Q: The target is a NusG-like N-terminal domain-containing protein from Bacillota. Its sequence is: MAEKPKWYVVHTYSGYENKVKANLEKTVENRGLQEYIYDVQVPMEEVIENKNGKDKKTLRKKFPGYVLIKMLMNDDSWYIVRNTRGVTGFVGPGSKPVPPSEEEGETLGIV

The starting design is an 80-residue minibinder: SENYEGYSDDEKRIVIMAFFKDVFPGMSPFKALMWHYELRKYLSFDEQIEVLKEIKKVPLENRKAEFEKRLEEIKKEKNQ

Predicted complex (target, then binder):
């Protein structure tokens, strides 16, 4: 078993990011899919808001409408992810799931 | 925003990503996503479309550099 998981990006309906994450994590646990789907992330960033003269840190989604998945790509794992409620498809040329380059991954926040 | 009135946020995302594909043929969808997110920090949907239309007027080999230049200009204007 020499194949390593890669990060992939899926598009979701706006506002469904955390639901997709939770539902995928539940499906992985219930069906024992940990060897195919390793991690599901909704990237967050801190923003500083100055309200009433005081800085307040808040978290917001870095890429609203997108969820990152560390997984081994095959027909079965693809199907499970694609059929998760709120997932509209994988990001890639012609909607084919393609992992971002290492540089692109760093910008997306998966390092 | 002619002909986009009433589009949902998801429909607008599809439209703007199509503009990126048209303006930057062969660009990685991840790069297009990142540039869209940068623009949306400062610009409305209609303003983003206008920028992409302006960039398309530039010869293809110069579009990426022109976009980066325009993004820096926008950042300066909005951070005033």
């Amino acid at each position: 078993m020499a194949e390593k998981p890669k990060w992939y990006v899926v598009h979701t309906y706006s506002g469904y990011e955390n639901k997709v994450k939770a539902n995928l994590e539940k499906t992985v646990e219930n069906r024992g899919l940990q060897e195919y789907i390793y991690d599901v992330q909704v990237p967050m960033e801190e923003v500083i808001e100055n309200k009433n003269g005081k800085d307040k840190k808040t978290l917001r989604k870095k890429f609203p409408g997108y969820v990152l998945i560390k997984m081994l790509m095959n027909d079965d794992s693809w199907y499970i992810v694609r059929n998760t409620r709120g997932v509209t498809g994988f990001v890639g040329p012609g909607s084919k799931p393609v992992p971002p380059s290492e540089e692109e991954g760093e910008t997306l926040g998966i390092v | 925003s002619e002909n986009y009135e009433g589009y949902s946020d998801d429909e607008k995302r599809i439209v703007i990503m199509a503009f990126f594909k048209d303006v930057f043929p062969g660009m990685s969808p991840f790069k297009a996503l990142m540039w869209h997110y940068e623009l949306r920090k400062y610009l409305s949907f209609d303003e983003q479309i206008e920028v992409l239309k302006e960039i398309k007027k530039v010869p293809l080999e110069n579009r990426k550099a022109e976009f980066e230049k325009r993004l820096e200009e926008i950042k300066k204007e909005k951070n005033q």

Where does it sit on the target?

A: The site spans strand residues such as Val9 and Tyr66, loops carrying Tyr13, Phe63 and Val91, and the helix around Glu104. The binder faces it with its first two helices and the loop between them. All structures and outcomes here come from computation, not measurement.

Q: Asp10, in binder helix 1, rests against target Tyr13 and hydrogen-bonds to the side chain and backbone of Ser14. If I introduce D10S, does binding go down?

A: Yes, it is predicted to drop, so Asp10 stays. The mutant has no reliable pose, but serine is shorter and uncharged, and may fail to make those hydrogen bonds.

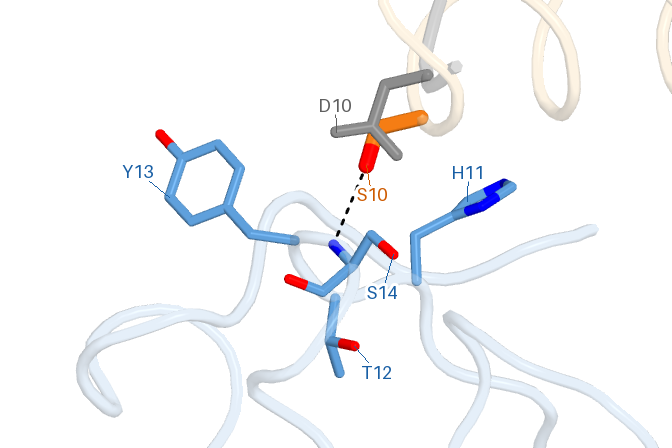
D10S is shown near target His11, Tyr13 and Ser14, with the old side chain gray, the new one orange and target residues blue. Dashes in these pictures mark polar contacts in a single prediction; a bond that most other predictions lack is treated as absent in the text.

Q: Tyr37, in binder helix 2, lies against target Phe63 and Pro64. Is Y37D favourable or unfavourable?

A: Unfavourable in the prediction, so it is set aside. The binder's placement is uncertain, though a small charged group is probably a poor replacement for a ring on this nonpolar patch.

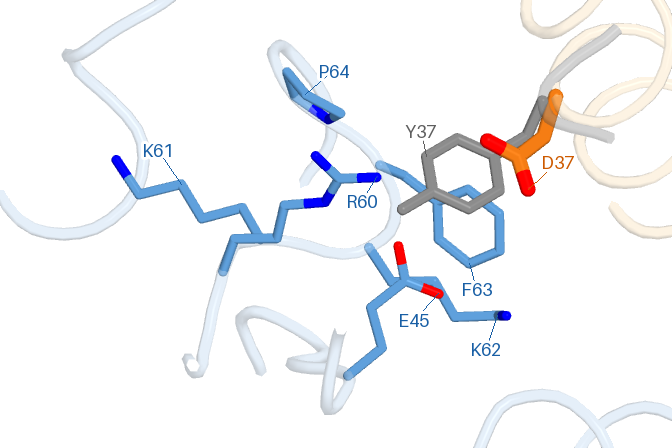
Y37D is shown with target Glu45 and the stretch from Arg60 to Pro64.

Q: Binder Pro29, in helix 2, touches target Val91. Would changing it along with that tyrosine, as P29K/Y37V, be a step backward?

A: Yes, predicted binding worsens greatly, and the start remains the best design so far. No dependable pose emerges. Losing the ring and putting a charge near target Val91 could both hurt.

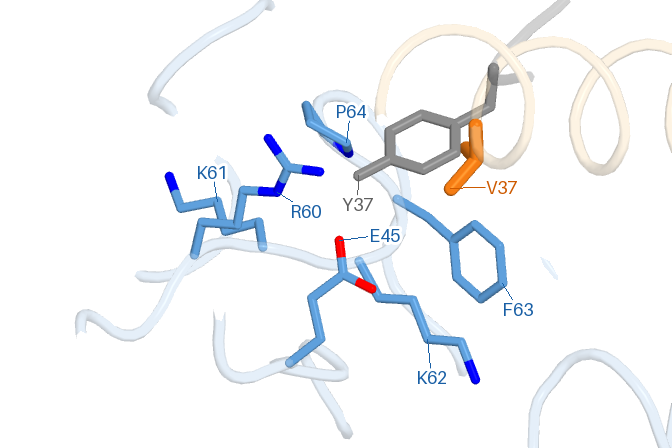
Y37V is shown near target Glu45, Lys62, Phe63 and Pro64.

Q: His36, in binder helix 2, has no consistent contact with the target. Does binding go down with H36R?

A: No, it is predicted to go up, and H36R is carried forward. Arg36 has no consistent contact either. Nearby, binder Leu33 gains target Leu108, binder Met34 trades target Glu104 for Phe63, and binder Tyr37 trades target Pro64 for Glu45. The effect may be indirect; the contacts do not clearly explain it.

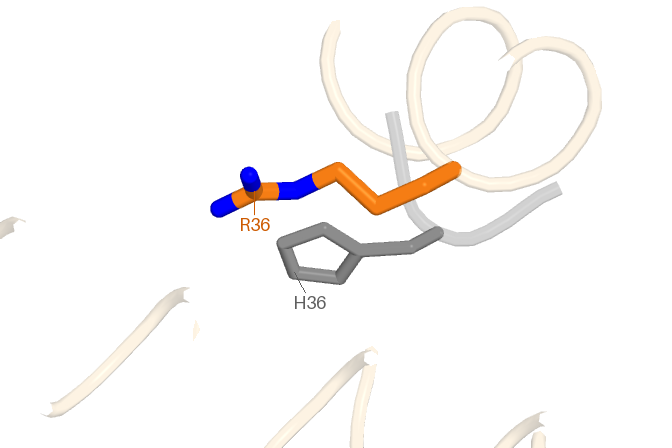
H36R is shown with no target residue close enough to draw.

Q: Arg13, in binder helix 1, now lies against target Tyr66 and hydrogen-bonds to His11 and the Thr12 backbone. Is R13T favourable or unfavourable?

A: Unfavourable, as modelled, so Arg13 stays. Thr13 touches only target Pro64. Binder Asp10 loses its packing against target Tyr13, although binder Arg40 picks up target Arg60. Threonine is probably too short to reach arginine's partners.

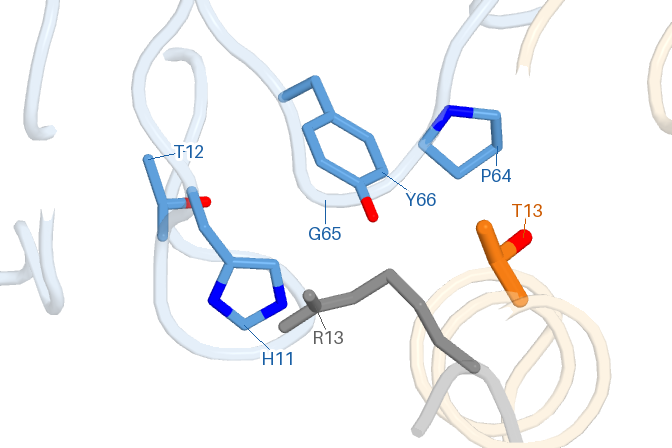
R13T is shown among target His11, Thr12, Pro64 and Tyr66.

Q: Ile14, in binder helix 1, has no regular partner, while binder Pro29 touches target Val91. Would I14K/P29A be a step backward?

A: No, a predicted step forward, giving the best design so far. The pose shifts. Lys14 lies along target His11 and Thr88 and hydrogen-bonds to the Thr88 backbone, while Ala29 touches target Val9 and Val91. Binder Met17 gains target His11 and Tyr66, though binder Arg13 loses its hydrogen bond to His11. Lysine's reach and alanine's compactness may both help, but this mutant cannot separate them.

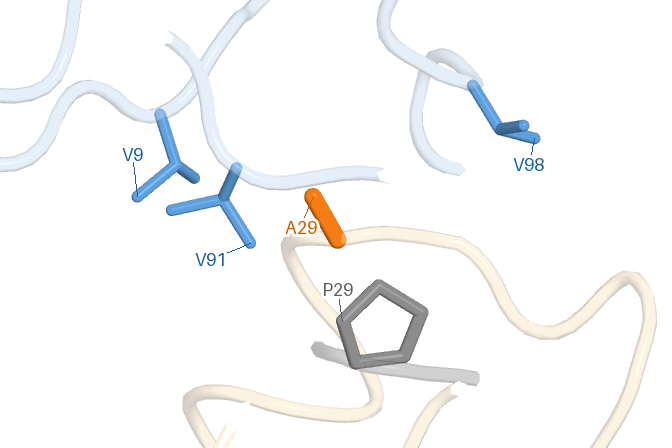
P29A is shown beside target Val9, Val91 and Val98.

Q: So Met17, in binder helix 1, now meets target His11 and Tyr66. If I introduce M17V, does binding go down?

A: Yes, predicted binding drops sharply, and Met17 is kept. The mutant cannot be placed with confidence. Short, branched valine probably cannot extend to the two rings as flexible methionine does.

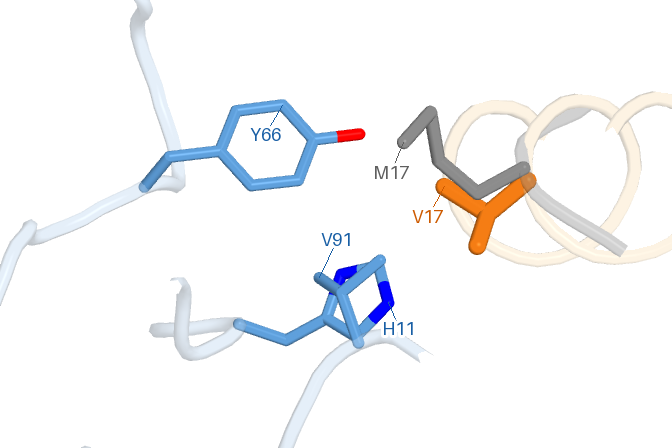
M17V is laid onto the earlier design's pose, beside target His11, Tyr66 and Val91.

Q: In the current pose, binder Arg13 rests on target Gly65 and Tyr66. State whether R13S is favourable or unfavourable.

A: Strongly unfavourable by prediction, so Arg13 remains. Ser13 only grazes target Pro64 and Tyr66, and the binder shifts: its Lys14 loses target Thr88, and its Met17 loses target His11. As with threonine, a short side chain here seems to unsettle other contacts along helix 1.

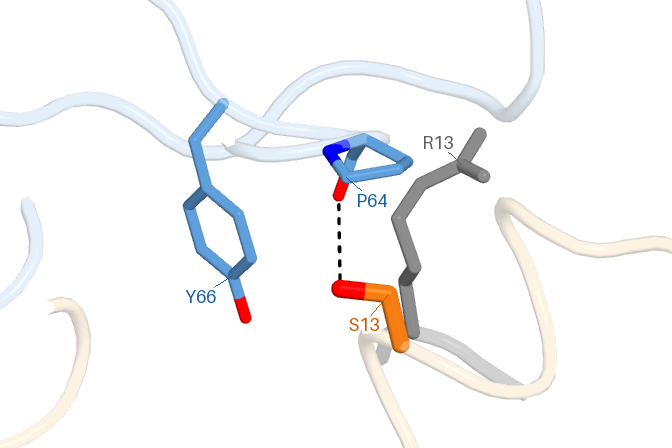
R13S is shown near target Pro64 and Tyr66, with the old binder laid onto the new pose.

Q: Binder Lys14 touches target His11 and Thr88 and bonds to the latter's backbone. Would K14T be a step backward?

A: Yes, computed binding is far worse, so Lys14 stays. Thr14 holds no stable contact. Binder Met17 loses target His11 and Tyr66, and binder Ala29 loses target Val9, although binder Arg13 regains its bond to target His11. This suggests that lysine matters here, with a long chain for packing and an amino group for hydrogen bonding.

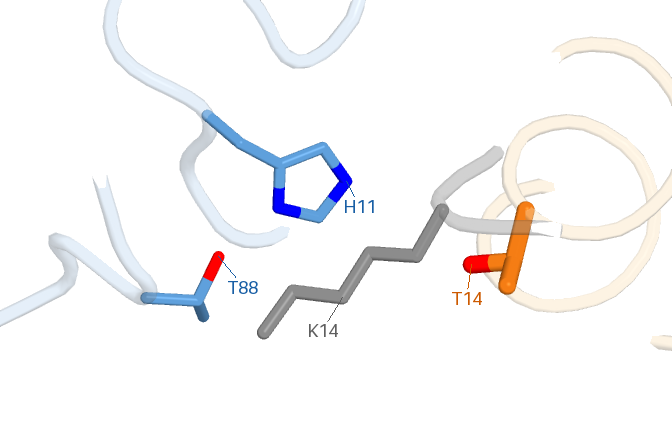
K14T is shown beside target His11 and Thr88.

Q: Lys21, in binder helix 1, touches target Pro93. Binder Tyr37 now lies against target Glu45, Lys62 and Phe63, hydrogen-bonding to Glu45. Does binding go down with K21H/Y37V?

A: Yes, it is expected to drop, and neither substitution is kept. His21 contacts target Gly92 and Pro93, while Val37 retains only target Phe63. Losing tyrosine's ring and hydroxyl is a plausible cause, but neither substitution is isolated.

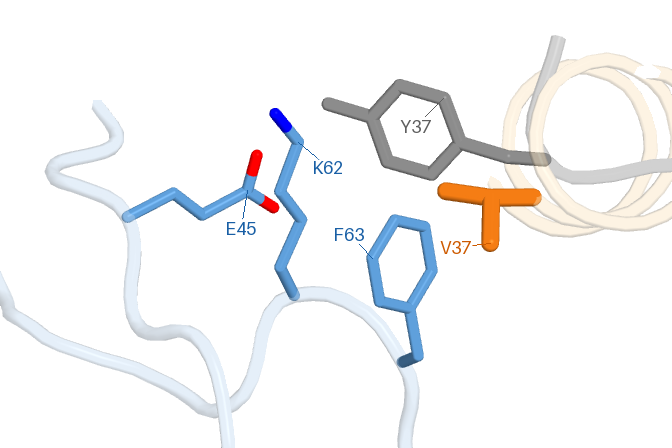
Y37V is shown with target Glu45, Lys62 and Phe63.

Q: Binder Ala29 sits against target Val9 and Val91. Is A29G favourable or unfavourable?

A: Very unfavourable in the model, so Ala29 is retained. Gly29 merely brushes target Val9, Val91, Gly92 and Val98. Binder Lys14 loses its bond to the target Thr88 backbone, and binder Met17 loses target His11. Alanine's methyl group probably fills a small space by the valines, and glycine may also loosen the helix.

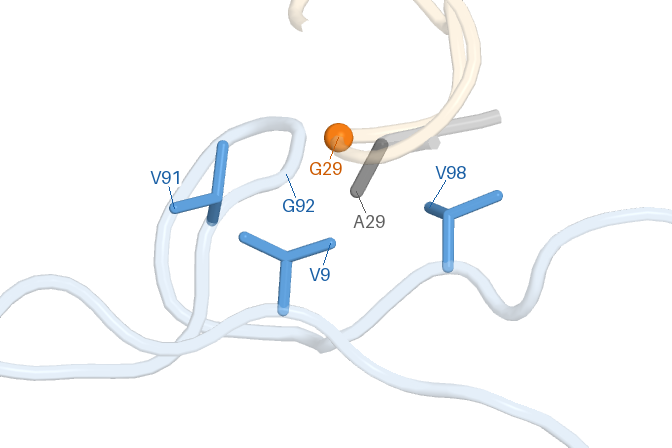
A29G is shown among target Val9, Val91, Gly92 and Val98.

Q: Leu33, in binder helix 2, nestles against target Val9, Phe63 and Tyr66. Would L33M be a step backward?

A: Yes, a large one for predicted binding, and Leu33 stays. Met33 touches the same residues, but the pose moves. Binder Phe30 gains target Val91, Val98 and Pro99, while binder Lys14 loses target His11 and Thr88. Leucine's shape may seat the binder so that both helices engage.

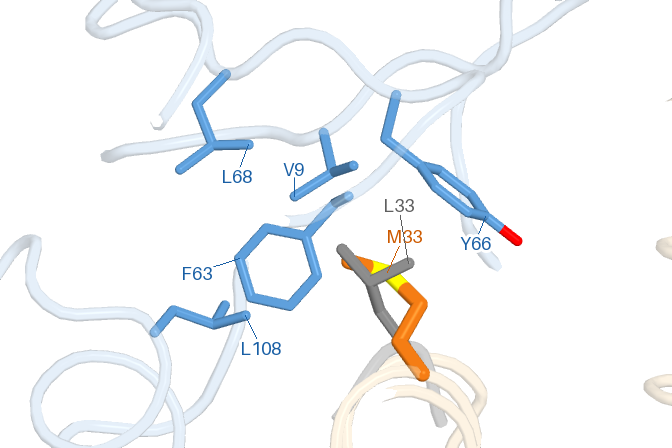
L33M is shown with target Val9, Phe63, Tyr66, Leu68 and Leu108.

Q: Also in helix 2, binder Phe30 touches target Pro100 and Leu108, and binder Met34 touches target Phe63. If I introduce F30I/M34K, does binding go down?

A: No, it is predicted to go up, making this the best design so far. Ile30 reaches Trp7, Val9 and Leu68 on the target's strands, while Lys34 has no lasting partner. Binder Lys14 adds a hydrogen bond to the side chain of target Thr88, and binder Met17 gains target Val91. Isoleucine may fit this hydrophobic surface better than a bulky ring, though the gain belongs to the pair.

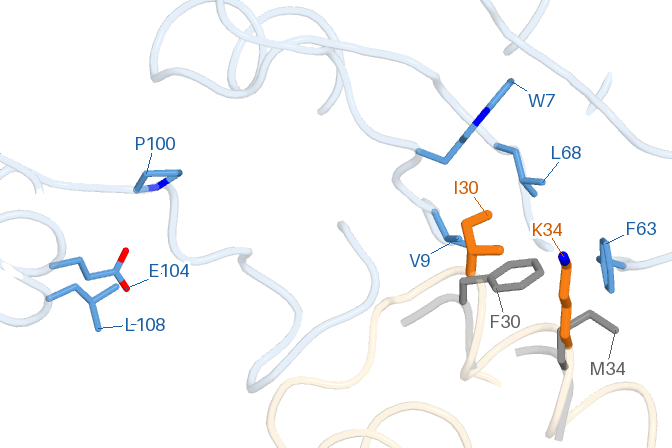
F30I/M34K is shown near target Trp7, Val9, Phe63, Leu68, Pro100 and Leu108.

Q: Binder Lys14 contacts target His11 and Thr88, and binder Ile30 contacts target Trp7, Val9 and Leu68. Is K14L/I30A favourable or unfavourable?

A: Heavily unfavourable, as computed, and it is dropped. There is no trustworthy pose. Leucine cannot make lysine's hydrogen bonds and alanine offers less nonpolar surface than isoleucine, so either or both could be responsible.

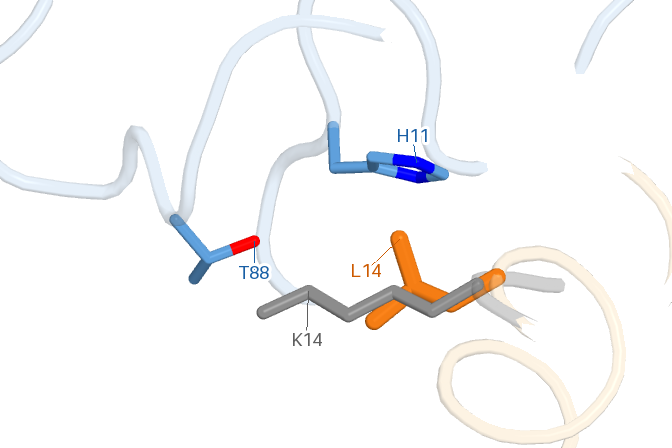
K14L is laid onto the earlier design's pose, beside target His11 and Thr88.

Q: Binder Leu33 still meets target Val9, Phe63 and Tyr66, while Arg40, in the same binder helix, just skims target Pro64. Would L33F/R40E be a step backward?

A: Yes, modelled binding worsens greatly, so neither is adopted. The binding geometry is unresolved. Phenylalanine may crowd the space leucine occupies, but the charge reversal at position 40 could also contribute.

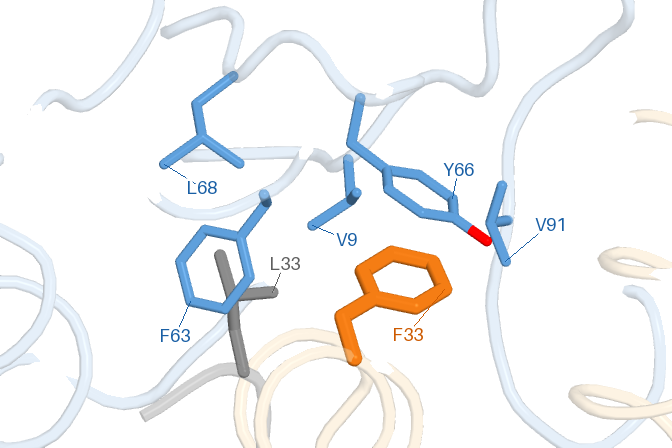
L33F is shown among target Val9, Phe63, Tyr66, Leu68 and Val91.

Q: If I change only that leucine, with L33I, does binding go down?

A: Yes, the prediction is a steep drop, and Leu33 again stays. No convincing pose is available. Isoleucine has the same size but branches closer to the backbone, which suggests that shape matters here as well as hydrophobicity.

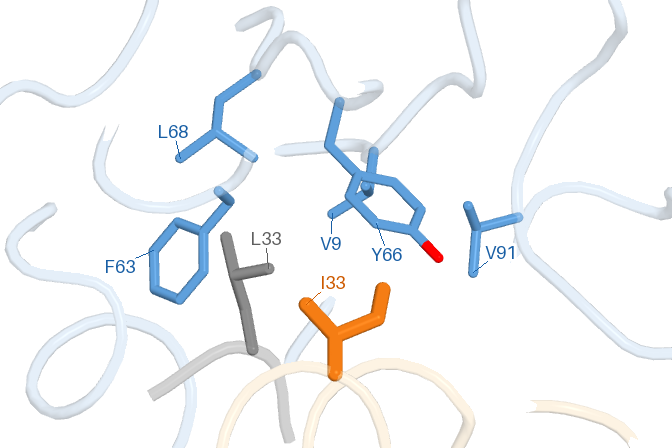
L33I is shown with target Val9, Phe63, Tyr66, Leu68 and Val91.

Q: Binder Lys21 now rests on target Gly92 and Pro93, and binder Leu33 has the same partners as before. State whether K21W/L33D is favourable or unfavourable.

A: It is predicted to be highly unfavourable, and is not kept. The binder finds no reliable position. Burying aspartate against target Val9, Phe63 and Tyr66 would probably be costly, so the pair says little about tryptophan at position 21.

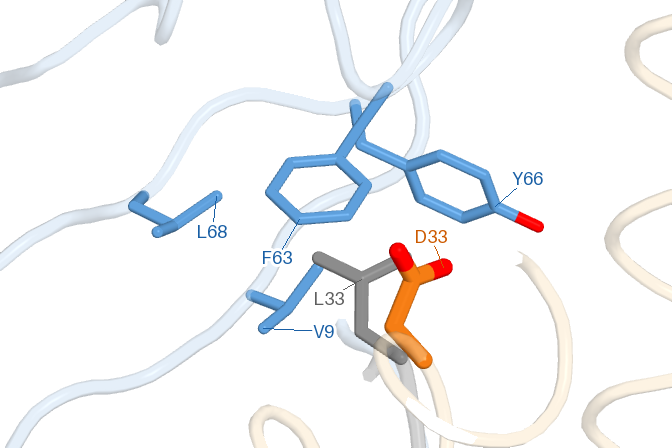
L33D is laid onto the earlier design's pose, near target Val9, Phe63, Tyr66 and Leu68.

Q: Would K21F, replacing that same lysine beside target Gly92 and Pro93, be a step backward?

A: No, it is a step forward in predicted binding, and it is kept. Phe21 holds both contacts and adds target Val91, which binder Met17 gives up. A flat nonpolar ring probably covers this loop better than a flexible, charged chain.

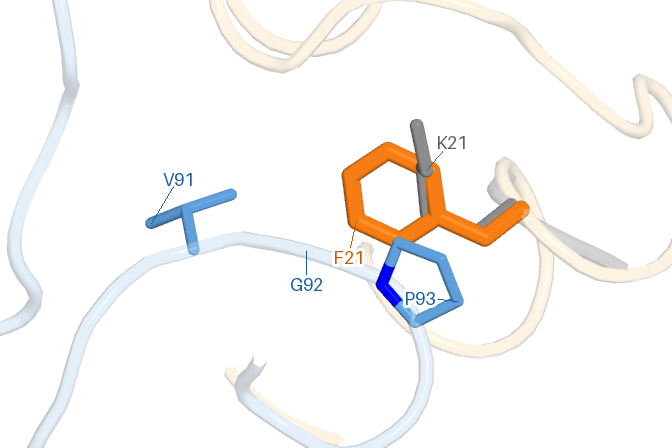
K21F is shown by target Val91, Gly92 and Pro93, with the old binder laid onto the new pose.

Q: Which design ranks best overall?

A: The one carrying I14K/K21F/P29A/F30I/M34K/H36R. Its predicted binding is far better than the start's, and its interface is modelled with confidence. Its sequence is: SENYEGYSDDEKRKVIMAFFFDVFPGMSAIKALKWRYELRKYLSFDEQIEVLKEIKKVPLENRKAEFEKRLEEIKKEKNQ

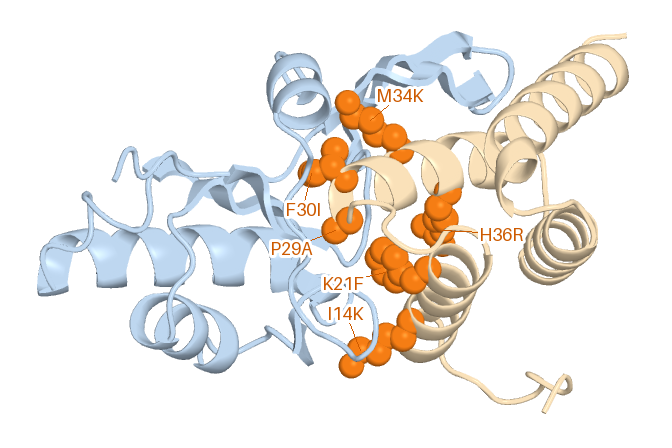
The whole final complex is shown with the target pale blue, the binder pale orange and side chains that differ from the start as orange spheres.

Q: What does this target want from a binder?

A: On binder helix 1, the predictions favour Asp10 for hydrogen bonding to target Ser14, followed by side chains with reach: Arg13 across target Pro64 to Tyr66, Lys14 bonding to target Thr88, and Met17 against target His11 and Tyr66. An aromatic Phe21 suits the target's loop from Val91 to Pro93.

On binder helix 2, they favour closely fitted nonpolar groups: small Ala29 by target Val9 and Val91, Ile30 by target Trp7, Val9 and Leu68, and Leu33 by target Val9, Phe63 and Tyr66. Ile30 is favoured in combination with Lys34, which bonds to target Thr107 in the final model. Binder Tyr37 supplies a ring for target Phe63 and a hydrogen bond for Glu45.

The predictions argue against shortening binder positions 10, 13, 14 or 17, placing glycine at 29, or removing the ring at 37. They also warn against seemingly conservative swaps at 33, where both methionine and isoleucine fare far worse than leucine.